The target is the UPF0342 protein KMP11_01840 from Gemella, and the sequence used here may be one domain of it. The site is mostly helical and combines nonpolar side chains with polar and charged ones. The binder is a 125-residue nanobody, numbered sequentially rather than by an antibody scheme. All structures and binding outcomes here are computed, not measured.

Target sequence: MTNLYDKANELERALRADENYKTVEGAFEAVKENAESDKLYKEFISVQEEFMTLMNKGEQPSEEKTTKFQELQAKLLADEKVNNLIQAQQRLQITLDDINKIIYKPLEELFNKYEK

Starting nanobody: QVQLVESGGGLVQTGGSLRLSCAASGRTSSLAVMGWFRQAPGKEREFVSSISWKSGSTFYANSVKGRFTISRDNAKNTVYLQMNSLKAEDTAVYYCAALTGGGNAYFFELSYQYWGQGTQVTVSS

The predicted pose of the binder on its target:
Amino acid sequence: MTNLYDKANELERALRADENYKTVEGAFEAVKENAESDKLYKEFISVQEEFMTLMNKGEQPSEEKTTKFQELQAKLLADEKVNNLIQAQQRLQITLDDINKIIYKPLEELFNKYEK
Amino acid sequence: QVQLVESGGGLVQTGGSLRLSCAASGRTSSLAVMGWFRQAPGKEREFVSSISWKSGSTFYANSVKGRFTISRDNAKNTVYLQMNSLKAEDTAVYYCAALTGGGNAYFFELSYQYWGQGTQVTVSS
């Protein structure tokens, strides 16, 4: 009777009701409602995508690009709505990391047994 | 929860070298990047260096490139920052930081979920 997908759907519903999730949801709305904050957050997302690509390839950004991103950091820290959204996302990420660890624990145990 | 403990700070003369260490403990399996930030008196905290947990790729702020080297010891879940040719401008509290998941800008301090308490580095003539 225990269906793994039924339990996954229960987890999804619990996450949607989670206070950290709701905080992120509200912070997204606050950013979307302010044109300057929305523009700035979209720029931040673009930078994140670029750095993820570089990291996955094992490459470094140019000195010019590094300077531009440092300037962006100052703007992000100064925008209250964007700052709040990023911090809320970080708190939610901790919750997601904890859940992910629980889910993968059986596989970690199997792999550890194999390597012993 | 990930806990980060820095060590290796201290007083050193201009032109000297110092090696910082940051040991990670707790739920470290999800770590994606570890890095170093620093904050000089009266200034905002700034990015120094980071290393990717997956690829081992290293990243440096322009101000330290060529002088600082970040490295990782996989067995100890520890990152190191070798600081050479130190200048008075390098005087700061150095913080170890870690981020989990993917897709975060490793130059931006708000992308990092975990932080150490900091270790003082003082460079004097």
């Amino acid at each position: 009777m225990t269906n793994l997908y039924d339990k996954a759907n229960e987890l999804e519903r619990a996450l949607r009701a989670d206070e950290n999730y709701k905080t992120v949801e509200g912070a997204f709305e606050a950013v979307k409602e302010n044109a300057e904050s929305d523009k700035l957050y979209k720029e931040f997302i673009s930078v994140q995508e670029e750095f993820m690509t570089l990291m996955n390839k094992g490459e470094q950004p140019s000195e010019e690009k590094t300077t531009k991103f440092q300037e962006l950091q100052a703007k992000l820290l100064a925008d209250e709505k964007v700052n709040n959204l990023i911090q809320a996302q970080q708190r939610l990420q901790i919750t997601l990391d904890d859940i992910n660890k629980i889910i993968y624990k059986p596989l970690e145990e199997l792999f550890n047994k194999y390597e012993k | 929860q990930v806990q980060l403990v820095e060590s290796g700070g201290g007083l050193v003369q201009t032109g000297g070298s110092l090696r910082l260490s940051c040991a990670a403990s707790g739920r470290t399996s999800s770590l994606a990047v570890m890095g170093w930030f620093r904050q000089a008196p009266g200034k905002e905290r700034e990015f120094v260096s980071s290393i990717s947990w997956k690829s081992g790729s290293t990243f440096y702020a322009n101000s330290v490139k060529g002088r600082f080297t970040i490295s990782r010891d996989n067995a100890k879940n520890t990152v190191y920052l070798q600081m050479n040719s130190l200048k008075a401008e390098d005087t700061a509290v150095y913080y170890c930081a870690a981020l989990t998941g993917g897709g975060n800008a490793y130059f931006f301090e708000l992308s990092y979920q975990y932080w150490g308490q900091g270790t003082q580095v003082t460079v004097s003539s």

In the starting model, the binder's CDR3 runs from target F51 and M55 past L76 and I86 to I94 and D97. CDR2 and framework residue N62 meet the target between M55 and T67. Each variant is compared with the parent sequence, the best design up to that point.

## Variant 1

As a result of S52N, G103S and S111L, predicted affinity increases sharply. In CDR3, S103 adds a hydrogen bond to target Q48. L111 packs against target Q90, which serine only grazed, and bonds to it through the backbone, while binder Q113 loses its hydrogen bond to Q90. Position 52, in CDR2, makes no steady contact either way. The individual contributions are unresolved here, and all three mutations are carried forward.

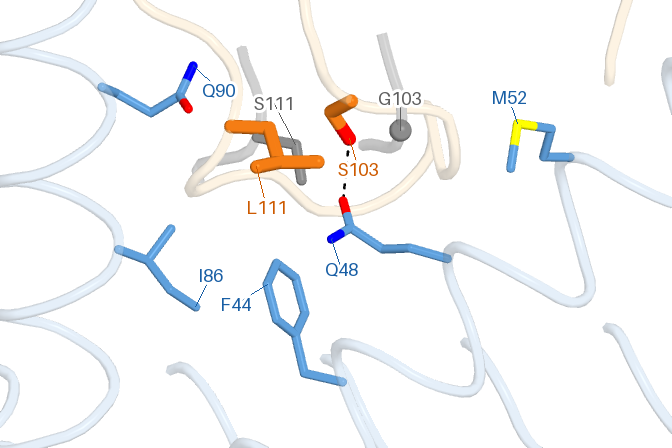
S111L and G103S near target F44, Q48, M52 and Q90, with old side chains gray, new ones orange and target residues blue. Dashes in these pictures mark polar contacts in a single prediction; the description keeps to bonds found in a majority of the models.

## Variant 2

For the binder carrying A105F, predicted association is disfavored relative to the parent sequence. This CDR3 alanine rests against target Q48 and F51. Phenylalanine also reaches target F44 and V47, but binder F108 loses V47, suggesting that the new ring competes for space already in use.

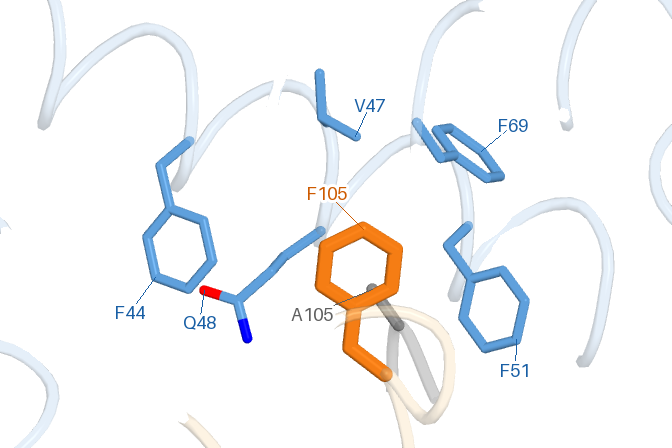
A105F near target F44, V47, Q48 and F51.

## Variant 3

Upon L110F, L111S and Y114Q in CDR3, the complex is predicted to form far less readily. In the parent, L110 lies against target L76, L77, N83, I86 and Q87, L111 covers Q90, and Y114 grazes I94. The variant has no reliable pose, so the loss cannot be traced to particular contacts.

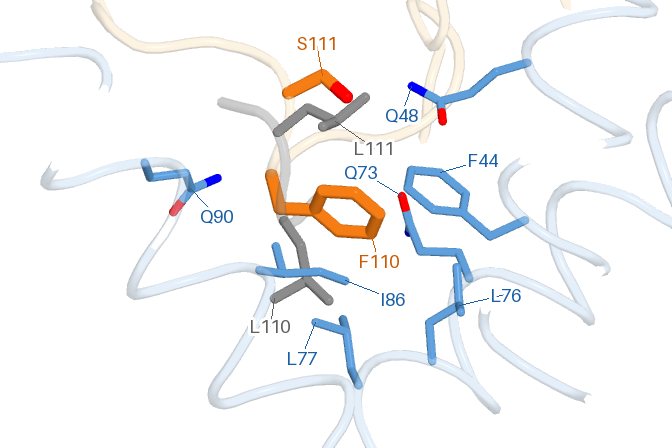
L110F and L111S near target L76, L77, I86 and Q90.

## Variant 4

Here is the call for E109L, L110M and Y114V: predicted binding is sharply down. Besides altering positions 110 and 114, this variant replaces E109, whose backbone bonds to target Q73. Its placement is too uncertain to show which mutation is responsible.

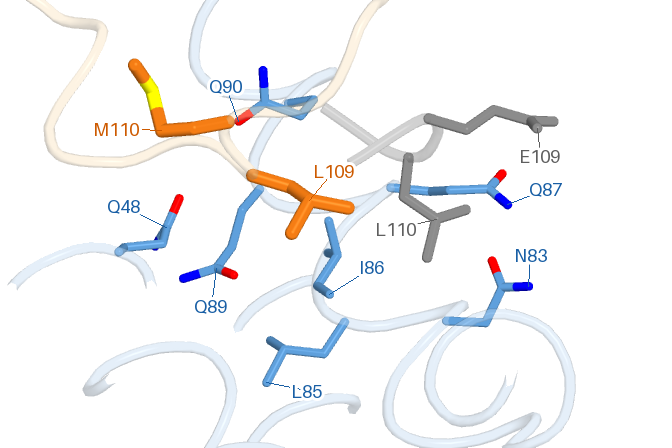
L110M and E109L, laid onto the earlier design's pose, near target N83, I86, Q87 and Q90.

## Variant 5

Against the target, the V33A variant is predicted to perform better than the parent sequence. Neither side chain at this CDR1 position touches the target steadily, so the effect is probably indirect. Binder Y106 gains packing on target M52, binder Q113 packs on Q90, and binder R27 no longer sits near the like-charged target K101. V33A joins the parent sequence for the variants that follow.

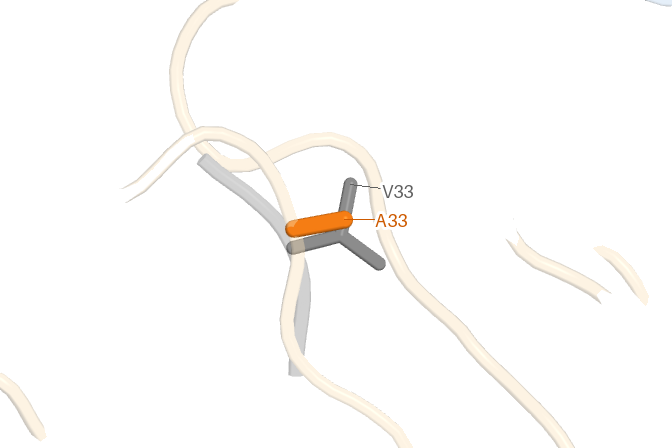
V33A, with no target residue close enough to be drawn.

## Variant 6

As a result of T100S, F107L and L111S in CDR3, predicted affinity decreases. S100 keeps the hydrogen bond to target D97, and L107 still meets F51 and F69. S111, however, only brushes target Q90, and binder A105 loses its hold on Q48. Thinner packing is a plausible cause, though no mutation is isolated.

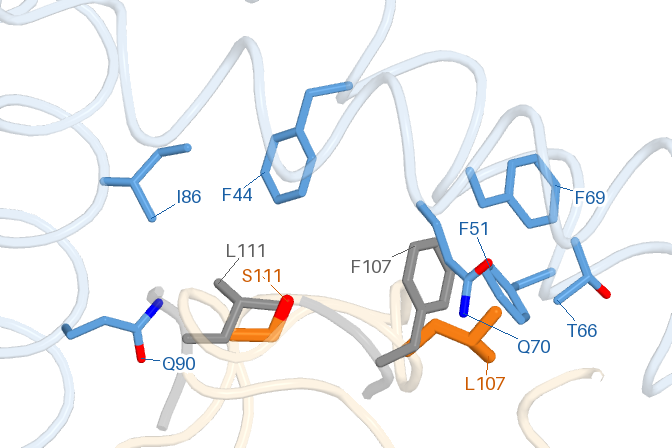
F107L and L111S near target F44, F51, F69 and Q90.

## Variant 7

For the binder carrying T100S, F107Y and E109Q, modelled association is disfavored relative to the parent. Y107 adds target T66 to its contacts with F51 and F69, while binder F59 loses T66. Q109 preserves the backbone bond to target Q73. S100 loses the D97 bond that it kept in variant 6, so serine alone does not explain that change.

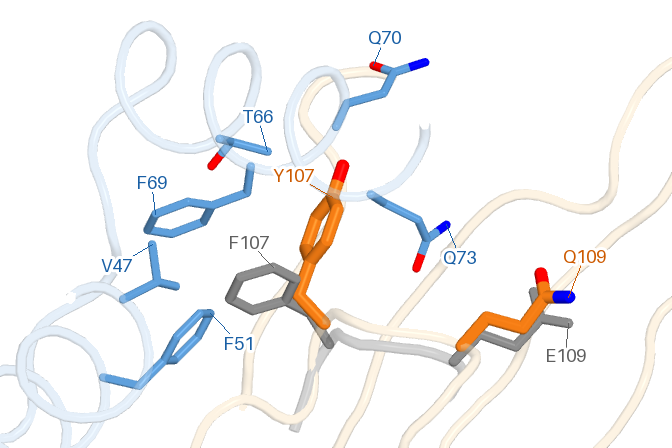
F107Y and E109Q near target F51, T66, F69 and Q73.

## Variant 8

Upon S103D, N104D and L111H, the complex is expected to form far less readily. In the parent, S103 now rests on target M52, N104 skims Q48, F51 and M52, and L111 covers Q90. Adjacent carboxylates may be costly beside the nonpolar F51 and M52, but no dependable pose emerges to support this inference.

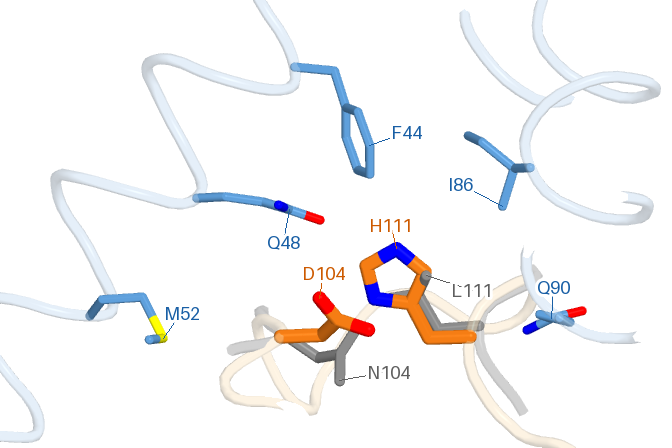
L111H and N104D near target F44, Q48, M52 and Q90.

## Variant 9

Here is the call for Y106L: predicted binding is down. This CDR3 tyrosine spans target F51, M52 and M55, whereas leucine reaches only F51. Binder N52 and N104 pick up the methionines, apparently without compensating. A broad aromatic ring seems better suited to this nonpolar patch.

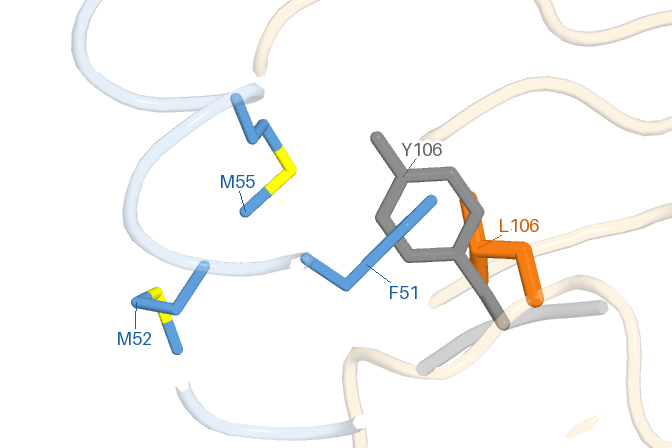
Y106L near target F51, M52 and M55.

## Variant 10

Against the target, the variant with T100S, S103G and L111S is predicted to perform far worse than the parent. The bond from position 100 to target D97 survives, but G103 and S111 give up packing on M52 and Q90, respectively. Binder L110 also loses target Q87. These CDR3 losses may add up.

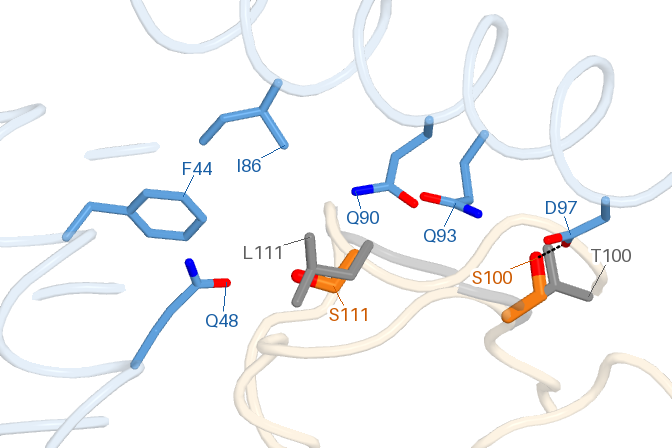
L111S and T100S near target F44, Q90, Q93 and D97.

## Variant 11

As a result of T100A, Y106T and L111K, predicted affinity decreases sharply. Alanine has no hydroxyl to bond with target D97, and T106 retains only a light touch on F51. K111 keeps the contacts with target Q90 and adds hydrogen bonds to Q48 and Q90, which seemingly cannot offset the losses.

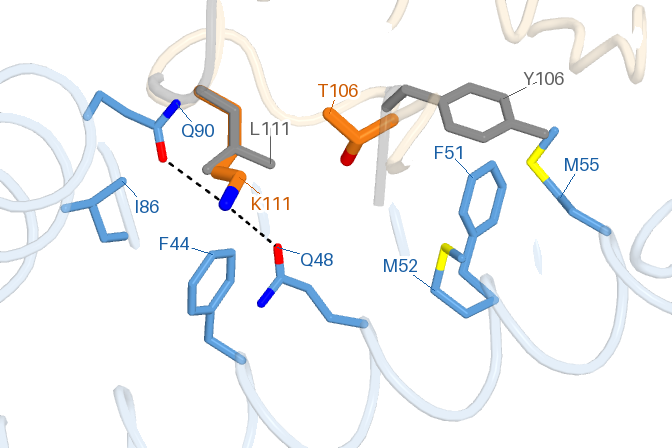
L111K and Y106T near target Q48, F51, M52, M55 and Q90.

## Variant 12

For the binder carrying L111S alone, predicted association is disfavored relative to the parent. The backbone bond to target Q90 remains, but the packing against it disappears, and binder A105 and Y106 also lose contacts. This reversal suggests that leucine's nonpolar bulk contributed to the gain in variant 1.

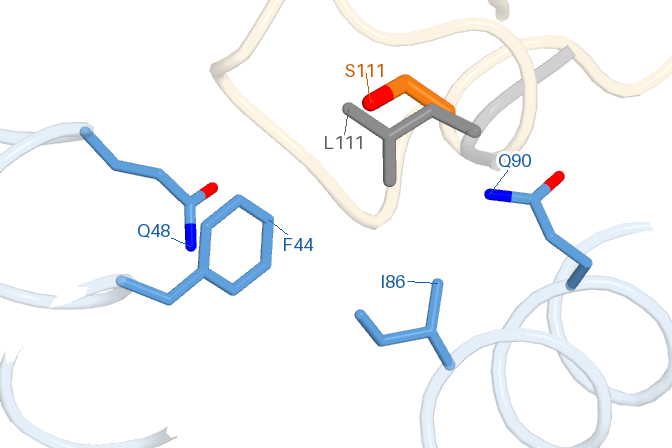
L111S near target F44, Q48, I86 and Q90.

## Variant 13

Upon Y114P, the complex is predicted to form far less readily. In the current parent, this tyrosine at the end of CDR3 packs against target I94. Proline makes no steady contact, and binder T100 loses its bond to target D97. Proline's constrained backbone may also distort the loop.

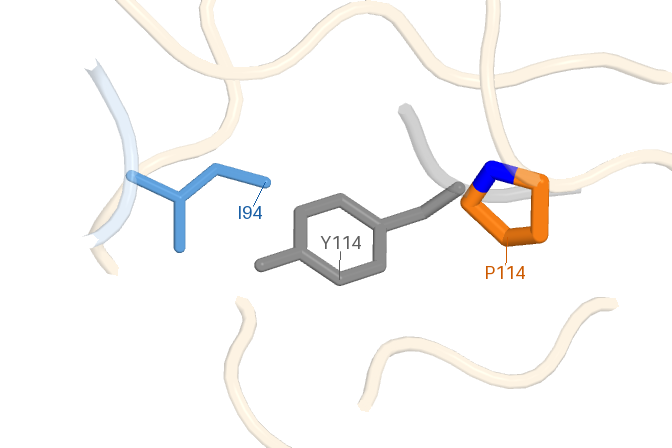
Y114P near target I94.

## Variant 14

Here is the call for Y114R: predicted binding is down, though less steeply than with proline. Arginine likewise loses target I94, and the T100 bond to target D97 gives way to one from the backbone of binder G102. Both results suggest that the tyrosine ring covers I94 and helps position CDR3.

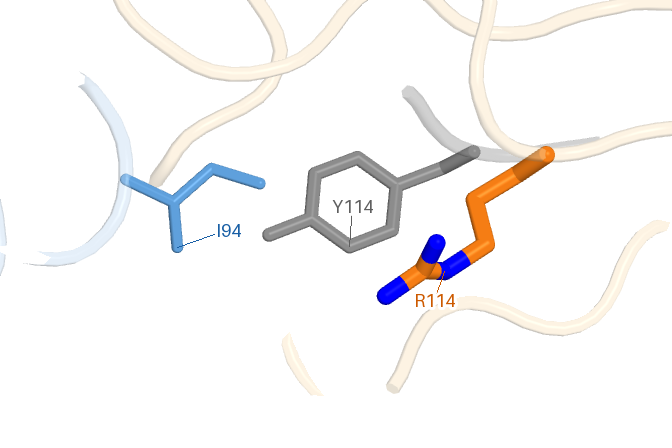
Y114R near target I94.

## Variant 15

Against the target, the L110I variant is predicted to perform on par with the parent. Isoleucine loses target L76 but keeps L77, N83, I86 and Q87. An aliphatic side chain of equal size appears to suffice, and the parent retains leucine.

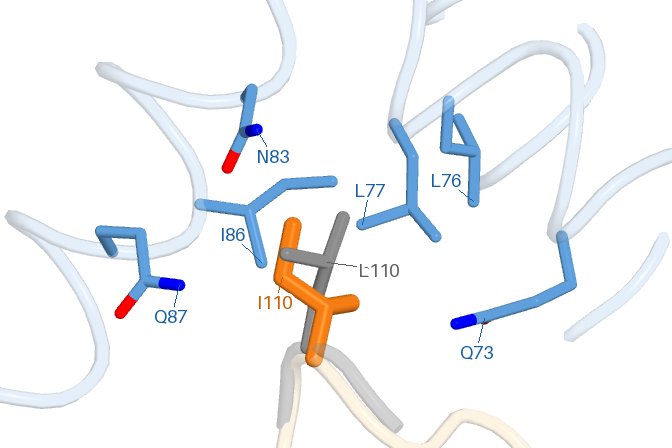
L110I near target L76, L77, N83, I86 and Q87.

## Variant 16

As a result of F59M in CDR2, predicted affinity decreases. Methionine meets the same target residues, F51, P61 and T66, and the only contact lost is between binder Y106 and target M52. The contacts explain little, although a rigid ring may fit here more snugly than a flexible chain.

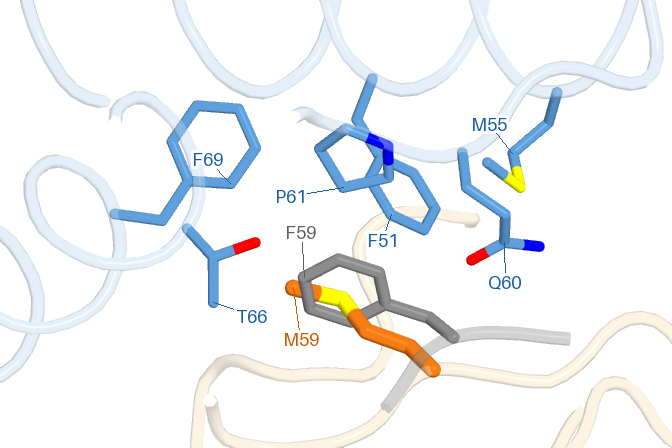
F59M near target F51, M55, P61 and T66.

## Variant 17

For the binder carrying A105K, L110V and Y114R, modelled association is strongly disfavored relative to the parent. The mutations put a long, charged side chain where alanine met target Q48 and F51, shorten the one facing L77 and I86, and remove the ring on I94. The pose is unreliable, and only Y114R has been shown to be unfavorable alone.

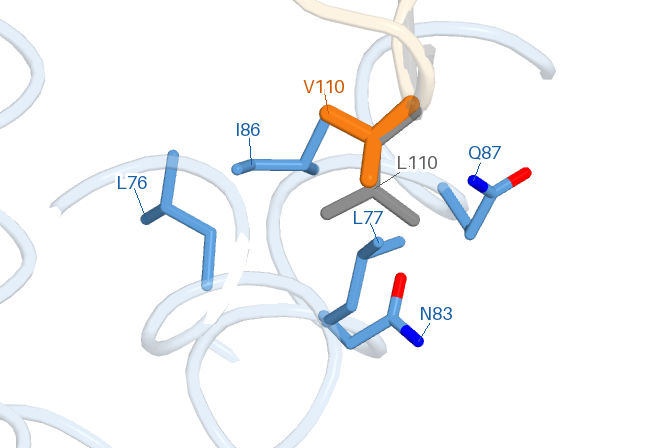
L110V near target L76, L77, N83, I86 and Q87.

## Final design and target preferences

The best design overall is variant 5, carrying V33A, S52N, G103S and S111L. It is predicted to bind far better than the starting nanobody, with moderate confidence in the modelled interface.

Final sequence: QVQLVESGGGLVQTGGSLRLSCAASGRTSSLAAMGWFRQAPGKEREFVSSINWKSGSTFYANSVKGRFTISRDNAKNTVYLQMNSLKAEDTAVYYCAALTGGSNAYFFELLYQYWGQGTQVTVSS

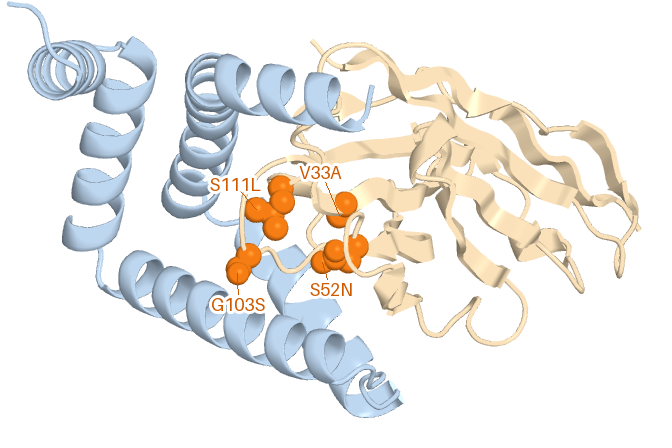
The whole final complex, with the target pale blue, the binder pale orange and side chains that differ from the start as orange spheres.

The predictions favor an interface carried mainly by aromatic and aliphatic CDR3 side chains. On the binder, they favor tyrosine at 106 over target F51, M52 and M55, leucine or isoleucine at 110 against L77 and I86, leucine at 111 on Q90, and tyrosine at 114 on I94. Phenylalanine is preferred to methionine at CDR2 position 59, and alanine does better than the larger residues tried at 33 and 105.

Binder F107 contacts target F51 and F69, and binder F108 spans F44, V47, L72 and L76, though neither is tested alone. The same caveat applies to the polar links from binder T100 to target D97, R27 to D98, and N62 to E63 and T67.

The predictions argue against added bulk at binder position 105, smaller side chains at 106 or 111, and proline or arginine at 114. Every variant that introduces a charged residue into CDR3 also fares worse, although most carry other mutations too.